Scientist: What stands out at this site is a cysteine, sitting in a loop between a glycine and a proline. The target is a bacterial BrnT family toxin, the toxin half of a toxin-antitoxin pair. The binder is an 80-residue minibinder made of three helices.
Target sequence: MAFWRPDRRRQTADRCEKFRVKSQGCPLAKWDTKKADHNLKKHSVDFSEASTVFADPFSIVYTDPDHSLYKDRYIIIGLSIRNRLLIVAHTDREELTRIISAREVTNRERKLYESKN
Starting binder sequence: DEELEPRFWAFLFAIHRDMKKLLKRGDKRGIEILNEFKAAVVTVFNAYMNGRMSDEEFERELERFMKQQEEIMKEIEKAQ

Backbone model:
Amino acid sequence: MAFWRPDRRRQTADRCEKFRVKSQGCPLAKWDTKKADHNLKKHSVDFSEASTVFADPFSIVYTDPDHSLYKDRYIIIGLSIRNRLLIVAHTDREELTRIISAREVTNRERKLYESKN
Amino acid sequence: DEELEPRFWAFLFAIHRDMKKLLKRGDKRGIEILNEFKAAVVTVFNAYMNGRMSDEEFERELERFMKQQEEIMKEIEKAQ
């Protein structure tokens, strides 16, 4: 099977490295500003930080079980640029990712992330 | 003057859209391949953002990754 192969010279060290970029988050992620403000007050997570989870090389994406409505909704668990493990609900619309909610993980969700990494 | 960081994020979200397609059809092997690829892309982006790579070098790497992602998806789809 002739699939893409990682560069071995970088692979071992880089796979252990945490996300350390000084990015302020993805400028192409979208969100409702009122939902973002509500989420910040409720969970102490702003959506700009939440978007940085997508750059965690160890992040895990799941389908959201309550997706019987007409849109695919997903969750991603990963480390943010602030080194917090977050769970981020999002959907894709017209090639844009829209963040719906974000919070720190529970202990159970942390174990899920750690068991797969 | 282009802004390379927004191009990286656009590409990163494109990789995630492909992972979601594979997730919906239960292609665990394809997801593993894309995760390994994503890790390599992020590693190069980290080097760029930390001043270890010029704009021109990073732009070339980004274009190479975009081509590689197309080839990876073709191979994953053929394995269906």
What touches that cysteine, C26?

Colleague: In the starting model, the binder's W9 and F13, both on helix 1. W9 also covers the target's G25, P27 and A55. Further along helix 1, L12 and H16 meet the target's F54, L23 lies over strand residues V61, Y62, T63 and Y74, and R17 and K20 face the acidic D92. Helix 2 adds K38 and V42. Bear in mind that the structures and the outcomes alike are computed, not measured: likely, but unverified.

Scientist: The starting design is the incumbent, then. I'm planning to introduce W9F. What happens to binding?

Colleague: Binding is predicted to decrease, so the incumbent stays. W9 lies against G25, C26, P27 and A55, while F9 keeps only a light touch on C26. The pose shifts, and K24 gains Y74 while F45 and M49 both reach F19. Probably the smaller phenylalanine ring can't cover the loop as tryptophan does, and the new contacts don't make up for it.

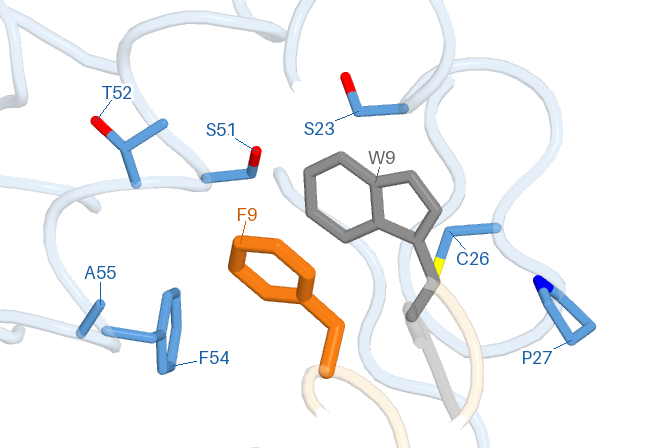
W9F on binder helix 1, with the old side chain in gray, the new one in orange and target residues S23, C26, P27, S51, T52, F54 and A55 in blue. Here and below, any dashes link polar atoms that lie close in one sampled model; the text counts only contacts that most of the models share.

Scientist: Could you advise me whether E75I, on helix 3, weakens or strengthens the binder's grip on the target?

Colleague: Neither; the predicted grip is essentially unchanged, and the incumbent stays. E75 rests against the target's F3, and I75 has no lasting contact with the target. Elsewhere, N46 picks up F19. The F3 contact probably contributes little.

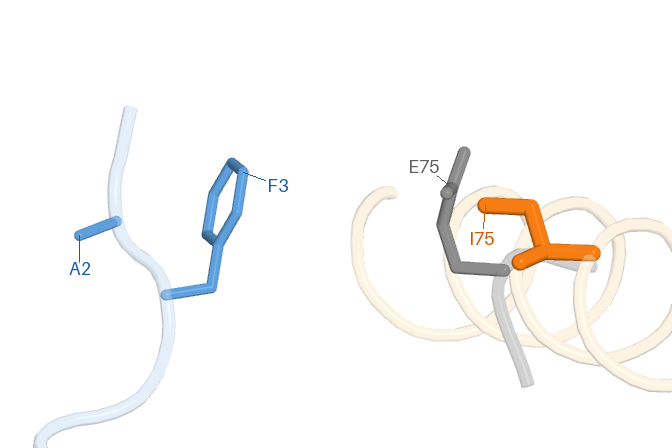
E75I on binder helix 3, with target residues A2 and F3.

Scientist: On helix 2, K38 hydrogen-bonds through its side chain to the backbone of the target's F54 and D56, and also to S59. Any binding penalty from K38D?

Colleague: Yes, a large predicted penalty, so K38 is kept. The model doesn't settle on a reliable pose for this mutant, so I can't say what D38 touches. My inference is that aspartate is too short to replace lysine's reach. It also swaps a positive charge for a negative one near the target's D56, but this mutant alone can't separate the two effects.

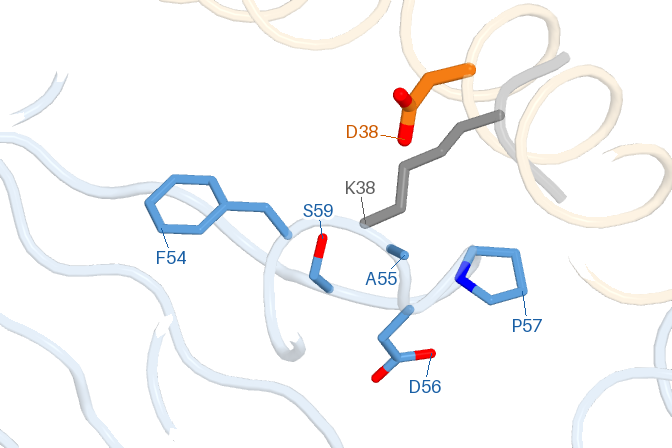
K38D on binder helix 2, with target residues F54, A55, D56, P57 and S59.

Scientist: Should I expect R17L to boost binding? R17 is on helix 1, against the target's D92 and E95.

Colleague: No, expect a steep decline, according to the predictions; the incumbent keeps R17. Its side chain lies along D92 and E95 and hydrogen-bonds to the backbone of E95. The mutant has no trustworthy pose, but leucine has neither the charge nor the hydrogen-bonding groups, which likely matters beside two acidic residues.

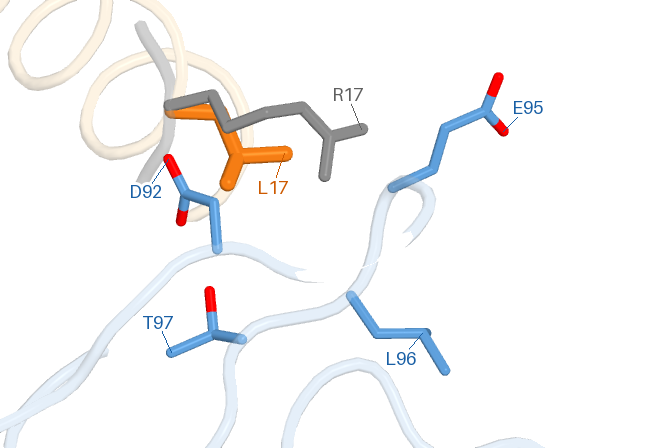
R17L on binder helix 1, with target residues D92, E95, L96 and T97.

Scientist: Tell me whether the E5Q mutant gains or loses affinity for the target. E5 is near the start of helix 1.

Colleague: Neither; predicted affinity is about unchanged, and the incumbent stands. E5 hydrogen-bonds to the target's S23. In the mutant the pose shifts, Q5 only brushes R15, and W9 loses C26. Glutamine is about the size of glutamate but uncharged, so the negative charge doesn't look essential here.

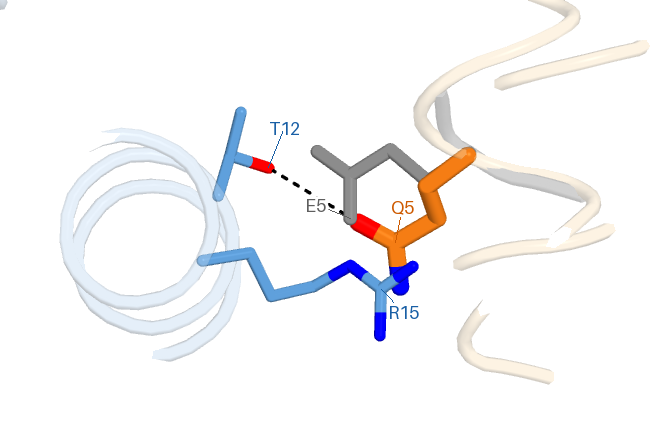
E5Q on binder helix 1, with the old binder laid onto the new pose and target residues T12 and R15.

Scientist: Back to helix 2 with K38N, which has no negative charge. What happens to binding?

Colleague: It is predicted to decrease sharply, and the incumbent still carries K38. Again there is no dependable pose, so the fate of the bonds to F54, D56 and S59 is unknown. But asparagine is neutral and also short, so lost reach could account for both K38 mutants, whereas a repelling negative charge could not.

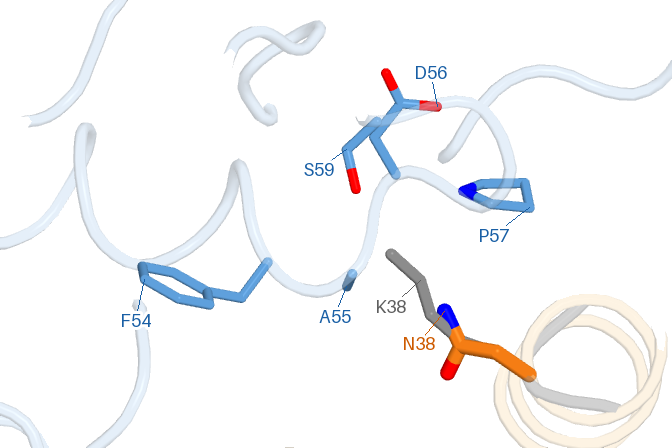
K38N on binder helix 2, with the variant laid onto the earlier design's pose and target residues F54, A55, D56, P57 and S59.

Scientist: Does L12D weaken or strengthen the grip? L12 sits on helix 1, against the target's F54 and A55.

Colleague: It weakens it greatly, by prediction, so L12 stays. The model gives no reliable pose for D12. The likely reason is polarity: leucine suits a greasy patch of phenylalanine and alanine, and a charged aspartate does not.

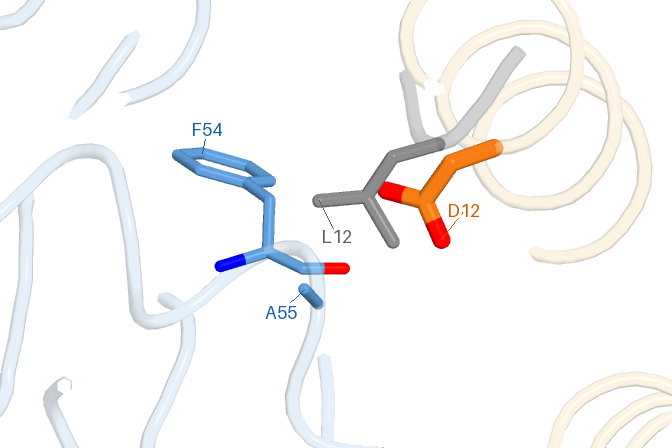
L12D on binder helix 1, with target residues F54 and A55.

Scientist: Any binding penalty from N46R, towards the end of helix 2?

Colleague: None predicted, and no bonus either; the incumbent is unchanged. N46 only grazes the target's V21, and R46 only grazes A55 and P57. The pose moves, and W9 trades C26 for L28. One slight contact has replaced another, which fits a flat result.

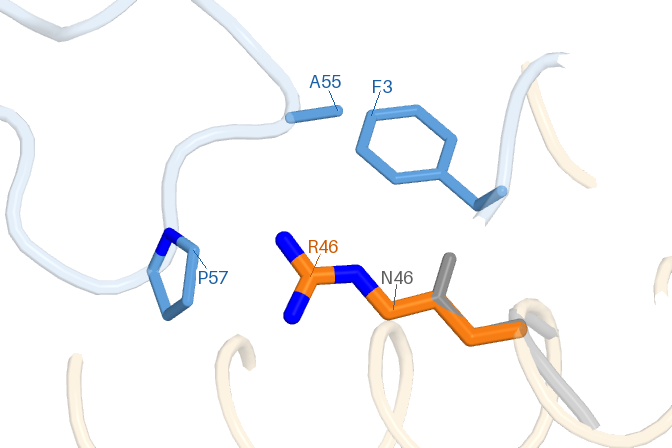
N46R on binder helix 2, with the old binder laid onto the new pose and target residues F3, A55 and P57.

Scientist: Should I expect L23E to boost binding? L23 is on helix 1, over V61, Y62, T63 and Y74.

Colleague: No, expect a decline, on the model's evidence; L23 is retained. E23 still meets Y62 and T63, and even gains hydrogen bonds to T63's side chain and backbone. But it loses V61 and Y74, and K38 loses its bond to the backbone of F54. Presumably a charged side chain is a poor stand-in for leucine on this largely greasy strand surface, and the new bonds don't repay the loss.

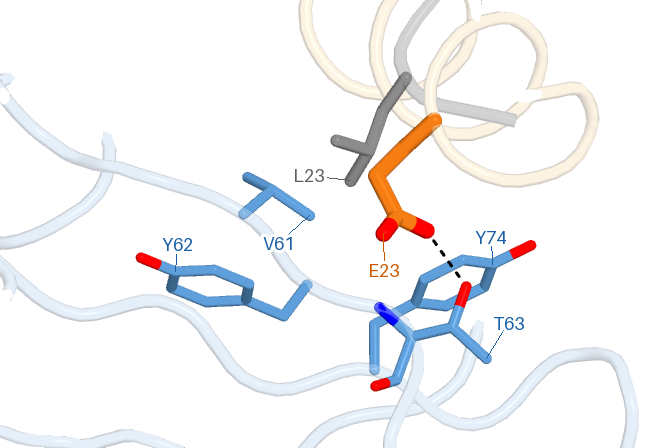
L23E on binder helix 1, with target residues V61, Y62, T63 and Y74.

Scientist: Does the I72V mutant gain or lose affinity? I72 is on helix 3, against the target's W4.

Colleague: Neither; affinity is predicted to hold about level, and the incumbent stays. The shorter V72 has no steady contact with the target. E36 now meets W4 and forms a salt bridge with R5, and Q68 reaches F3, while K38 loses its bonds to the backbone of F54 and D56. The gains and losses may simply offset each other.

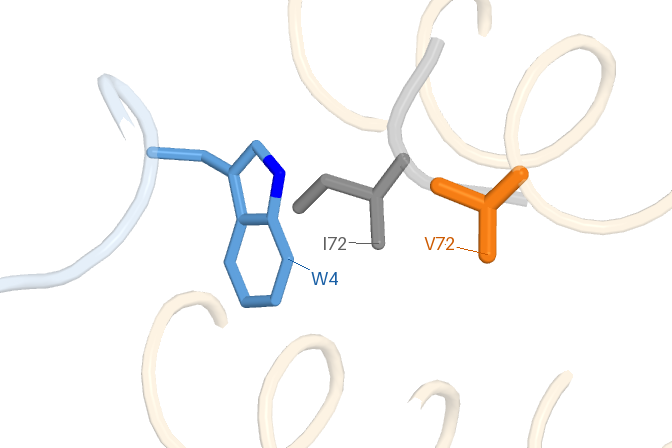
I72V on binder helix 3, with target residue W4.

Scientist: I'm planning to introduce V42Y on helix 2, where V42 lies against the target's A55. What happens to binding?

Colleague: A large decrease is predicted, so V42 remains. No credible pose emerges for the mutant. Tyrosine is much bulkier than valine, so crowding is a reasonable guess, though the model shows no contacts to confirm it.

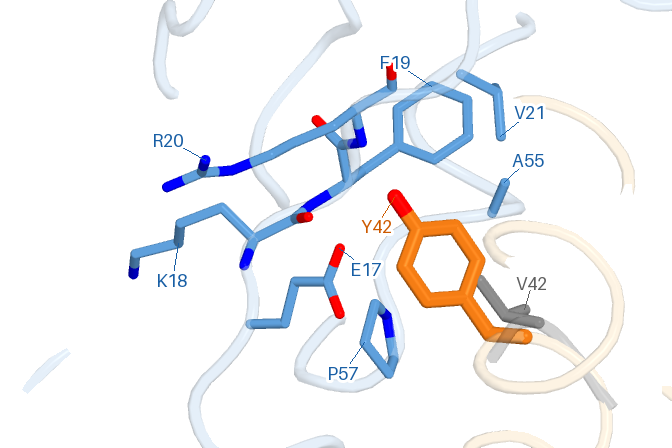
V42Y on binder helix 2, with the variant laid onto the earlier design's pose and target residues E17, K18, F19, R20, V21, A55 and P57.

Scientist: F45, also on helix 2, has no steady contact with the target. Does F45I weaken or strengthen the grip?

Colleague: It weakens it, according to the model, and the incumbent holds. That isn't obvious from position 45 itself, because I45 now rests on the target's F19 and P57. With the shifted pose, F8 also reaches F19, W9 reaches F54, and H16 hydrogen-bonds to S59. In exchange, L12 loses F54, and L23 loses T63 and Y74. Those leucine contacts may be worth more than the new ones, but that's tentative.

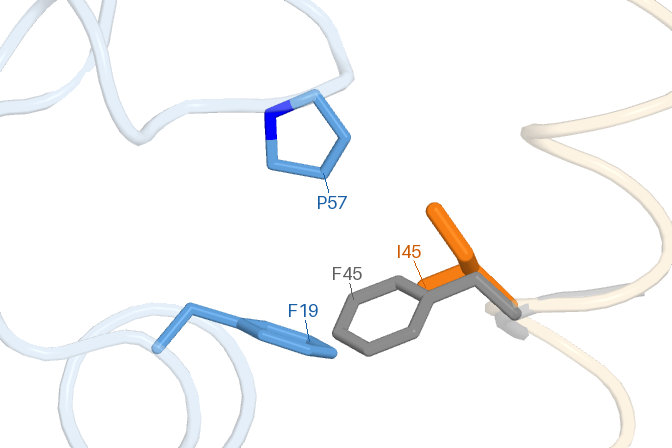
F45I on binder helix 2, with the old binder laid onto the new pose and target residues F19 and P57.

Scientist: Any penalty from A79G, at the far end of helix 3?

Colleague: None predicted, and no bonus; the incumbent stays. A79 just grazes the target's F3, and G79 has no steady contact. The pose shifts, but so small a change at a faint contact probably has little to act on.

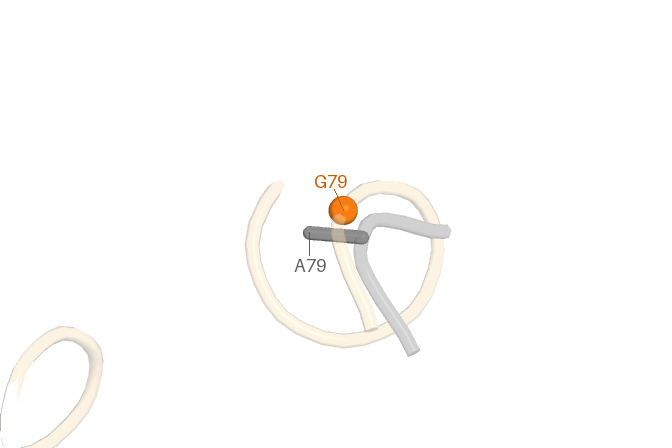
A79G on binder helix 3, with the old binder laid onto the new pose and no target residue close enough to be drawn.

Scientist: K20 looks busy. It's on helix 1, touching V61, Y74, H90 and D92, with a hydrogen bond to H90 and a salt bridge to D92. Should I expect K20L to boost binding?

Colleague: Yes, a boost is predicted, and K20L becomes the new incumbent. L20 keeps Y74 and D92 but gives up V61, H90 and both polar links. As the pose shifts, W9 gains V21, and H16 gains V61 and a hydrogen bond to H90. There are losses too: L12 leaves F54, and H16 drops its bond to F54's backbone. A greasy leucine plausibly suits aromatic Y74, and H16 now makes the link to H90 instead.

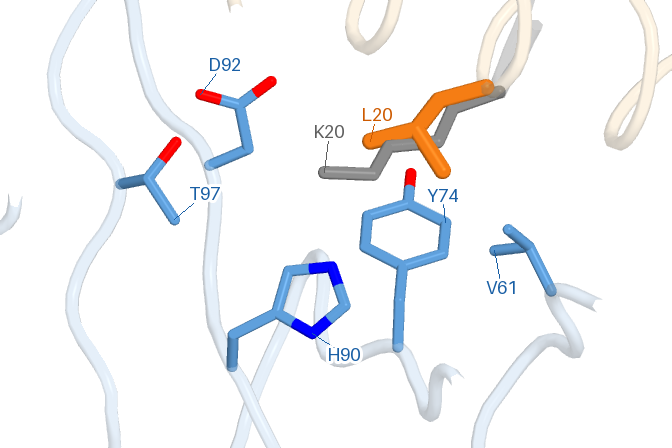
K20L on binder helix 1, with target residues V61, Y74, H90, D92 and T97.

Scientist: With L20 in place, does the W9F mutant gain or lose affinity for the target?

Colleague: It is predicted to lose a great deal, so W9 stays. In this incumbent W9 covers V21, G25, C26, P27 and A55. The mutant has no reliable pose, so F9's contacts are unknown. The smaller ring is again the likeliest culprit, with more coverage at stake than in the starting design.

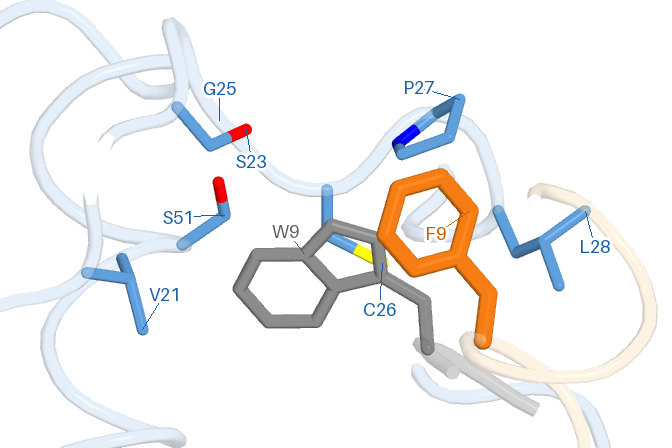
W9F on binder helix 1, with the variant laid onto the earlier design's pose and target residues V21, S23, G25, C26, P27, L28 and S51.

Scientist: H16 now touches the target's F54, V61 and H90 and hydrogen-bonds to H90. I'm planning to introduce H16Y. What happens to binding?

Colleague: Binding is predicted to decrease, and H16 is kept. The contacts don't explain it. Y16 retains all of those and adds I76, while R17 gains a salt bridge with D92 and hydrogen bonds to T97 and to the backbone of E95. On paper that's a richer interface, so I'd leave the reason open.

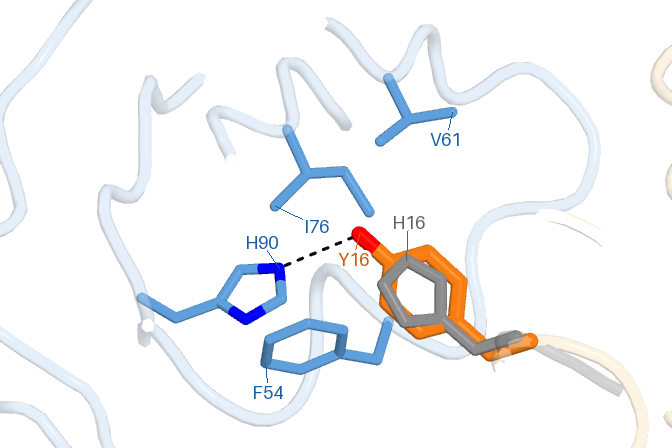
H16Y on binder helix 1, with target residues F54, V61, I76 and H90.

Scientist: Does V44S, on helix 2, weaken or strengthen the grip?

Colleague: It strengthens it, the model predicts, and the incumbent now carries both K20L and V44S. Neither V44 nor S44 has a steady contact with the target, and the one listed change is a loss: V42 no longer touches F19. So the contacts don't account for the gain.

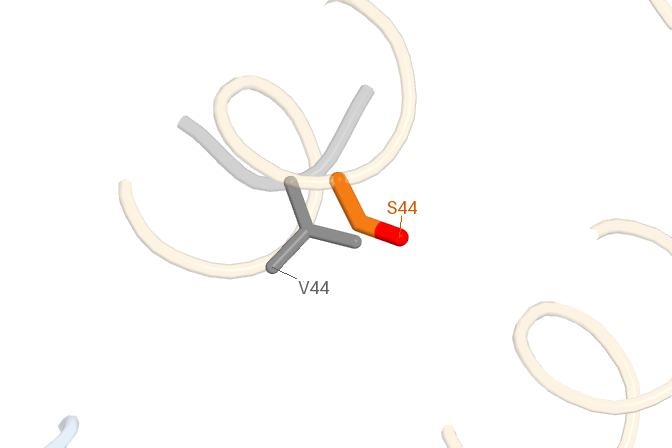
V44S on binder helix 2, with no target residue close enough to be drawn.

Scientist: On this incumbent, any binding penalty from E5T?

Colleague: Yes, a large one is predicted, so E5 stays. The bond from E5 to S23 goes, and T5 lies against F19 instead. The pose shifts: F8 swaps V21 for F19, P6 loses P27, and W9 loses its own hydrogen bond to S23. F13 gains L28 and R17 gains a salt bridge with D92, without rescuing it. Threonine is shorter than glutamate, which may be why it can't hold this end of the helix in place.

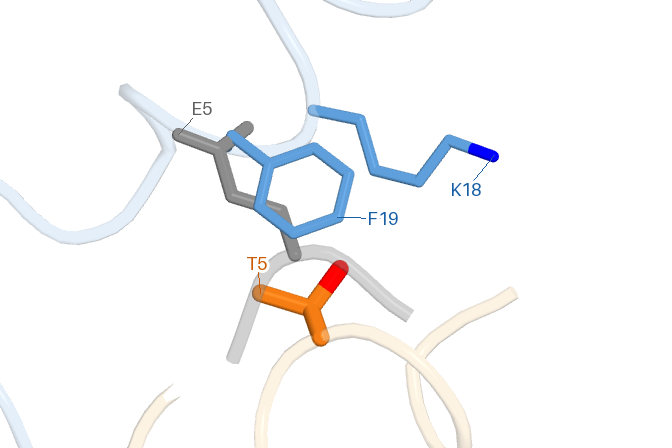
E5T on binder helix 1, with the old binder laid onto the new pose and target residues K18 and F19.

Scientist: And W9F on this same incumbent: should I expect a boost?

Colleague: No, expect a large decline, by prediction; the incumbent stands. Here W9 spans V21, S23, G25, C26, P27, S51 and A55 and hydrogen-bonds to S23. F9 keeps only A55 and adds F19. E5 also loses S23, P6 loses P27, and F8 loses V21. Gains by E5 on F19, F13 on L28 and K24 with D72 don't compensate. Phenylalanine is smaller and has no polar group to bond with S23.

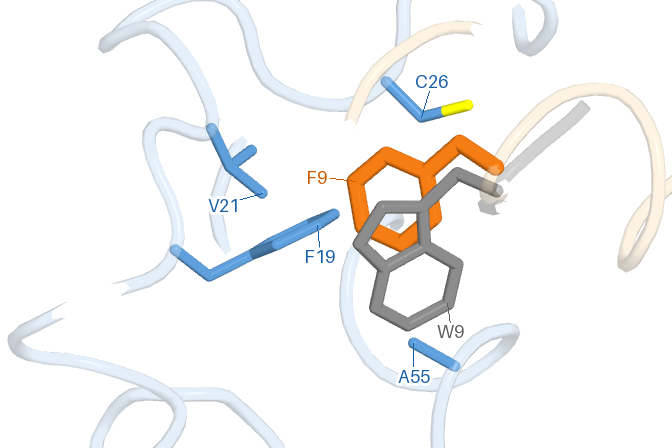
W9F on binder helix 1, with the old binder laid onto the new pose and target residues F19, V21, C26 and A55.

Scientist: So which design comes out best overall?

Colleague: The starting design with K20L + V44S, predicted to be far better than the start.
Final binder sequence: DEELEPRFWAFLFAIHRDMLKLLKRGDKRGIEILNEFKAAVVTSFNAYMNGRMSDEEFERELERFMKQQEEIMKEIEKAQ

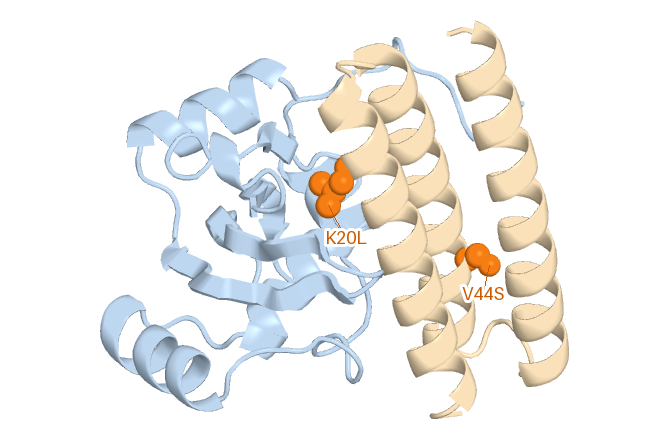
The whole final complex, with the target in pale blue, the binder in pale orange and the side chains that differ from the start as orange spheres.

Scientist: What does this target want from a binder, then?

Colleague: Going by the predictions, a large aromatic at position 9 first of all. Tryptophan covers the loop around C26, and phenylalanine loses on all three backgrounds tried. Next to it, position 5 favors glutamate. Glutamine is tolerated in the starting design and threonine costs a lot later, but those backgrounds differ, so the comparison is loose.

Scientist: And the rest of helix 1?

Colleague: Greasy side chains at 12 and 23, facing F54, A55 and the V61 to Y74 strand surface; a charge at either is predicted to hurt. Leucine also beats lysine at 20, despite the lost salt bridge. Position 17 wants arginine beside D92 and E95, at least over leucine. Histidine is favored over tyrosine at 16, for reasons the contacts don't show.

Scientist: Helix 2?

Colleague: Keep lysine at 38, where both shorter replacements fail badly, and a small greasy residue at 42, where tyrosine fails. Phenylalanine is preferred to isoleucine at 45, and serine to valine at 44, though nothing at the interface explains the serine. N46 bonds to the backbone of R20 and K22 in the final model, but arginine was tried there only before those contacts existed, so its neutral result may not carry over.

Scientist: What should I avoid?

Colleague: Charges on the greasy patch, a smaller ring over the loop, and short side chains where lysine has to reach. Expect little from helix 3: the substitutions tried at 72, 75 and 79 leave predicted binding about level. And don't judge a mutant by its number of contacts. H16Y gains several and still ranks lower, while K20L gives up a salt bridge and ranks higher.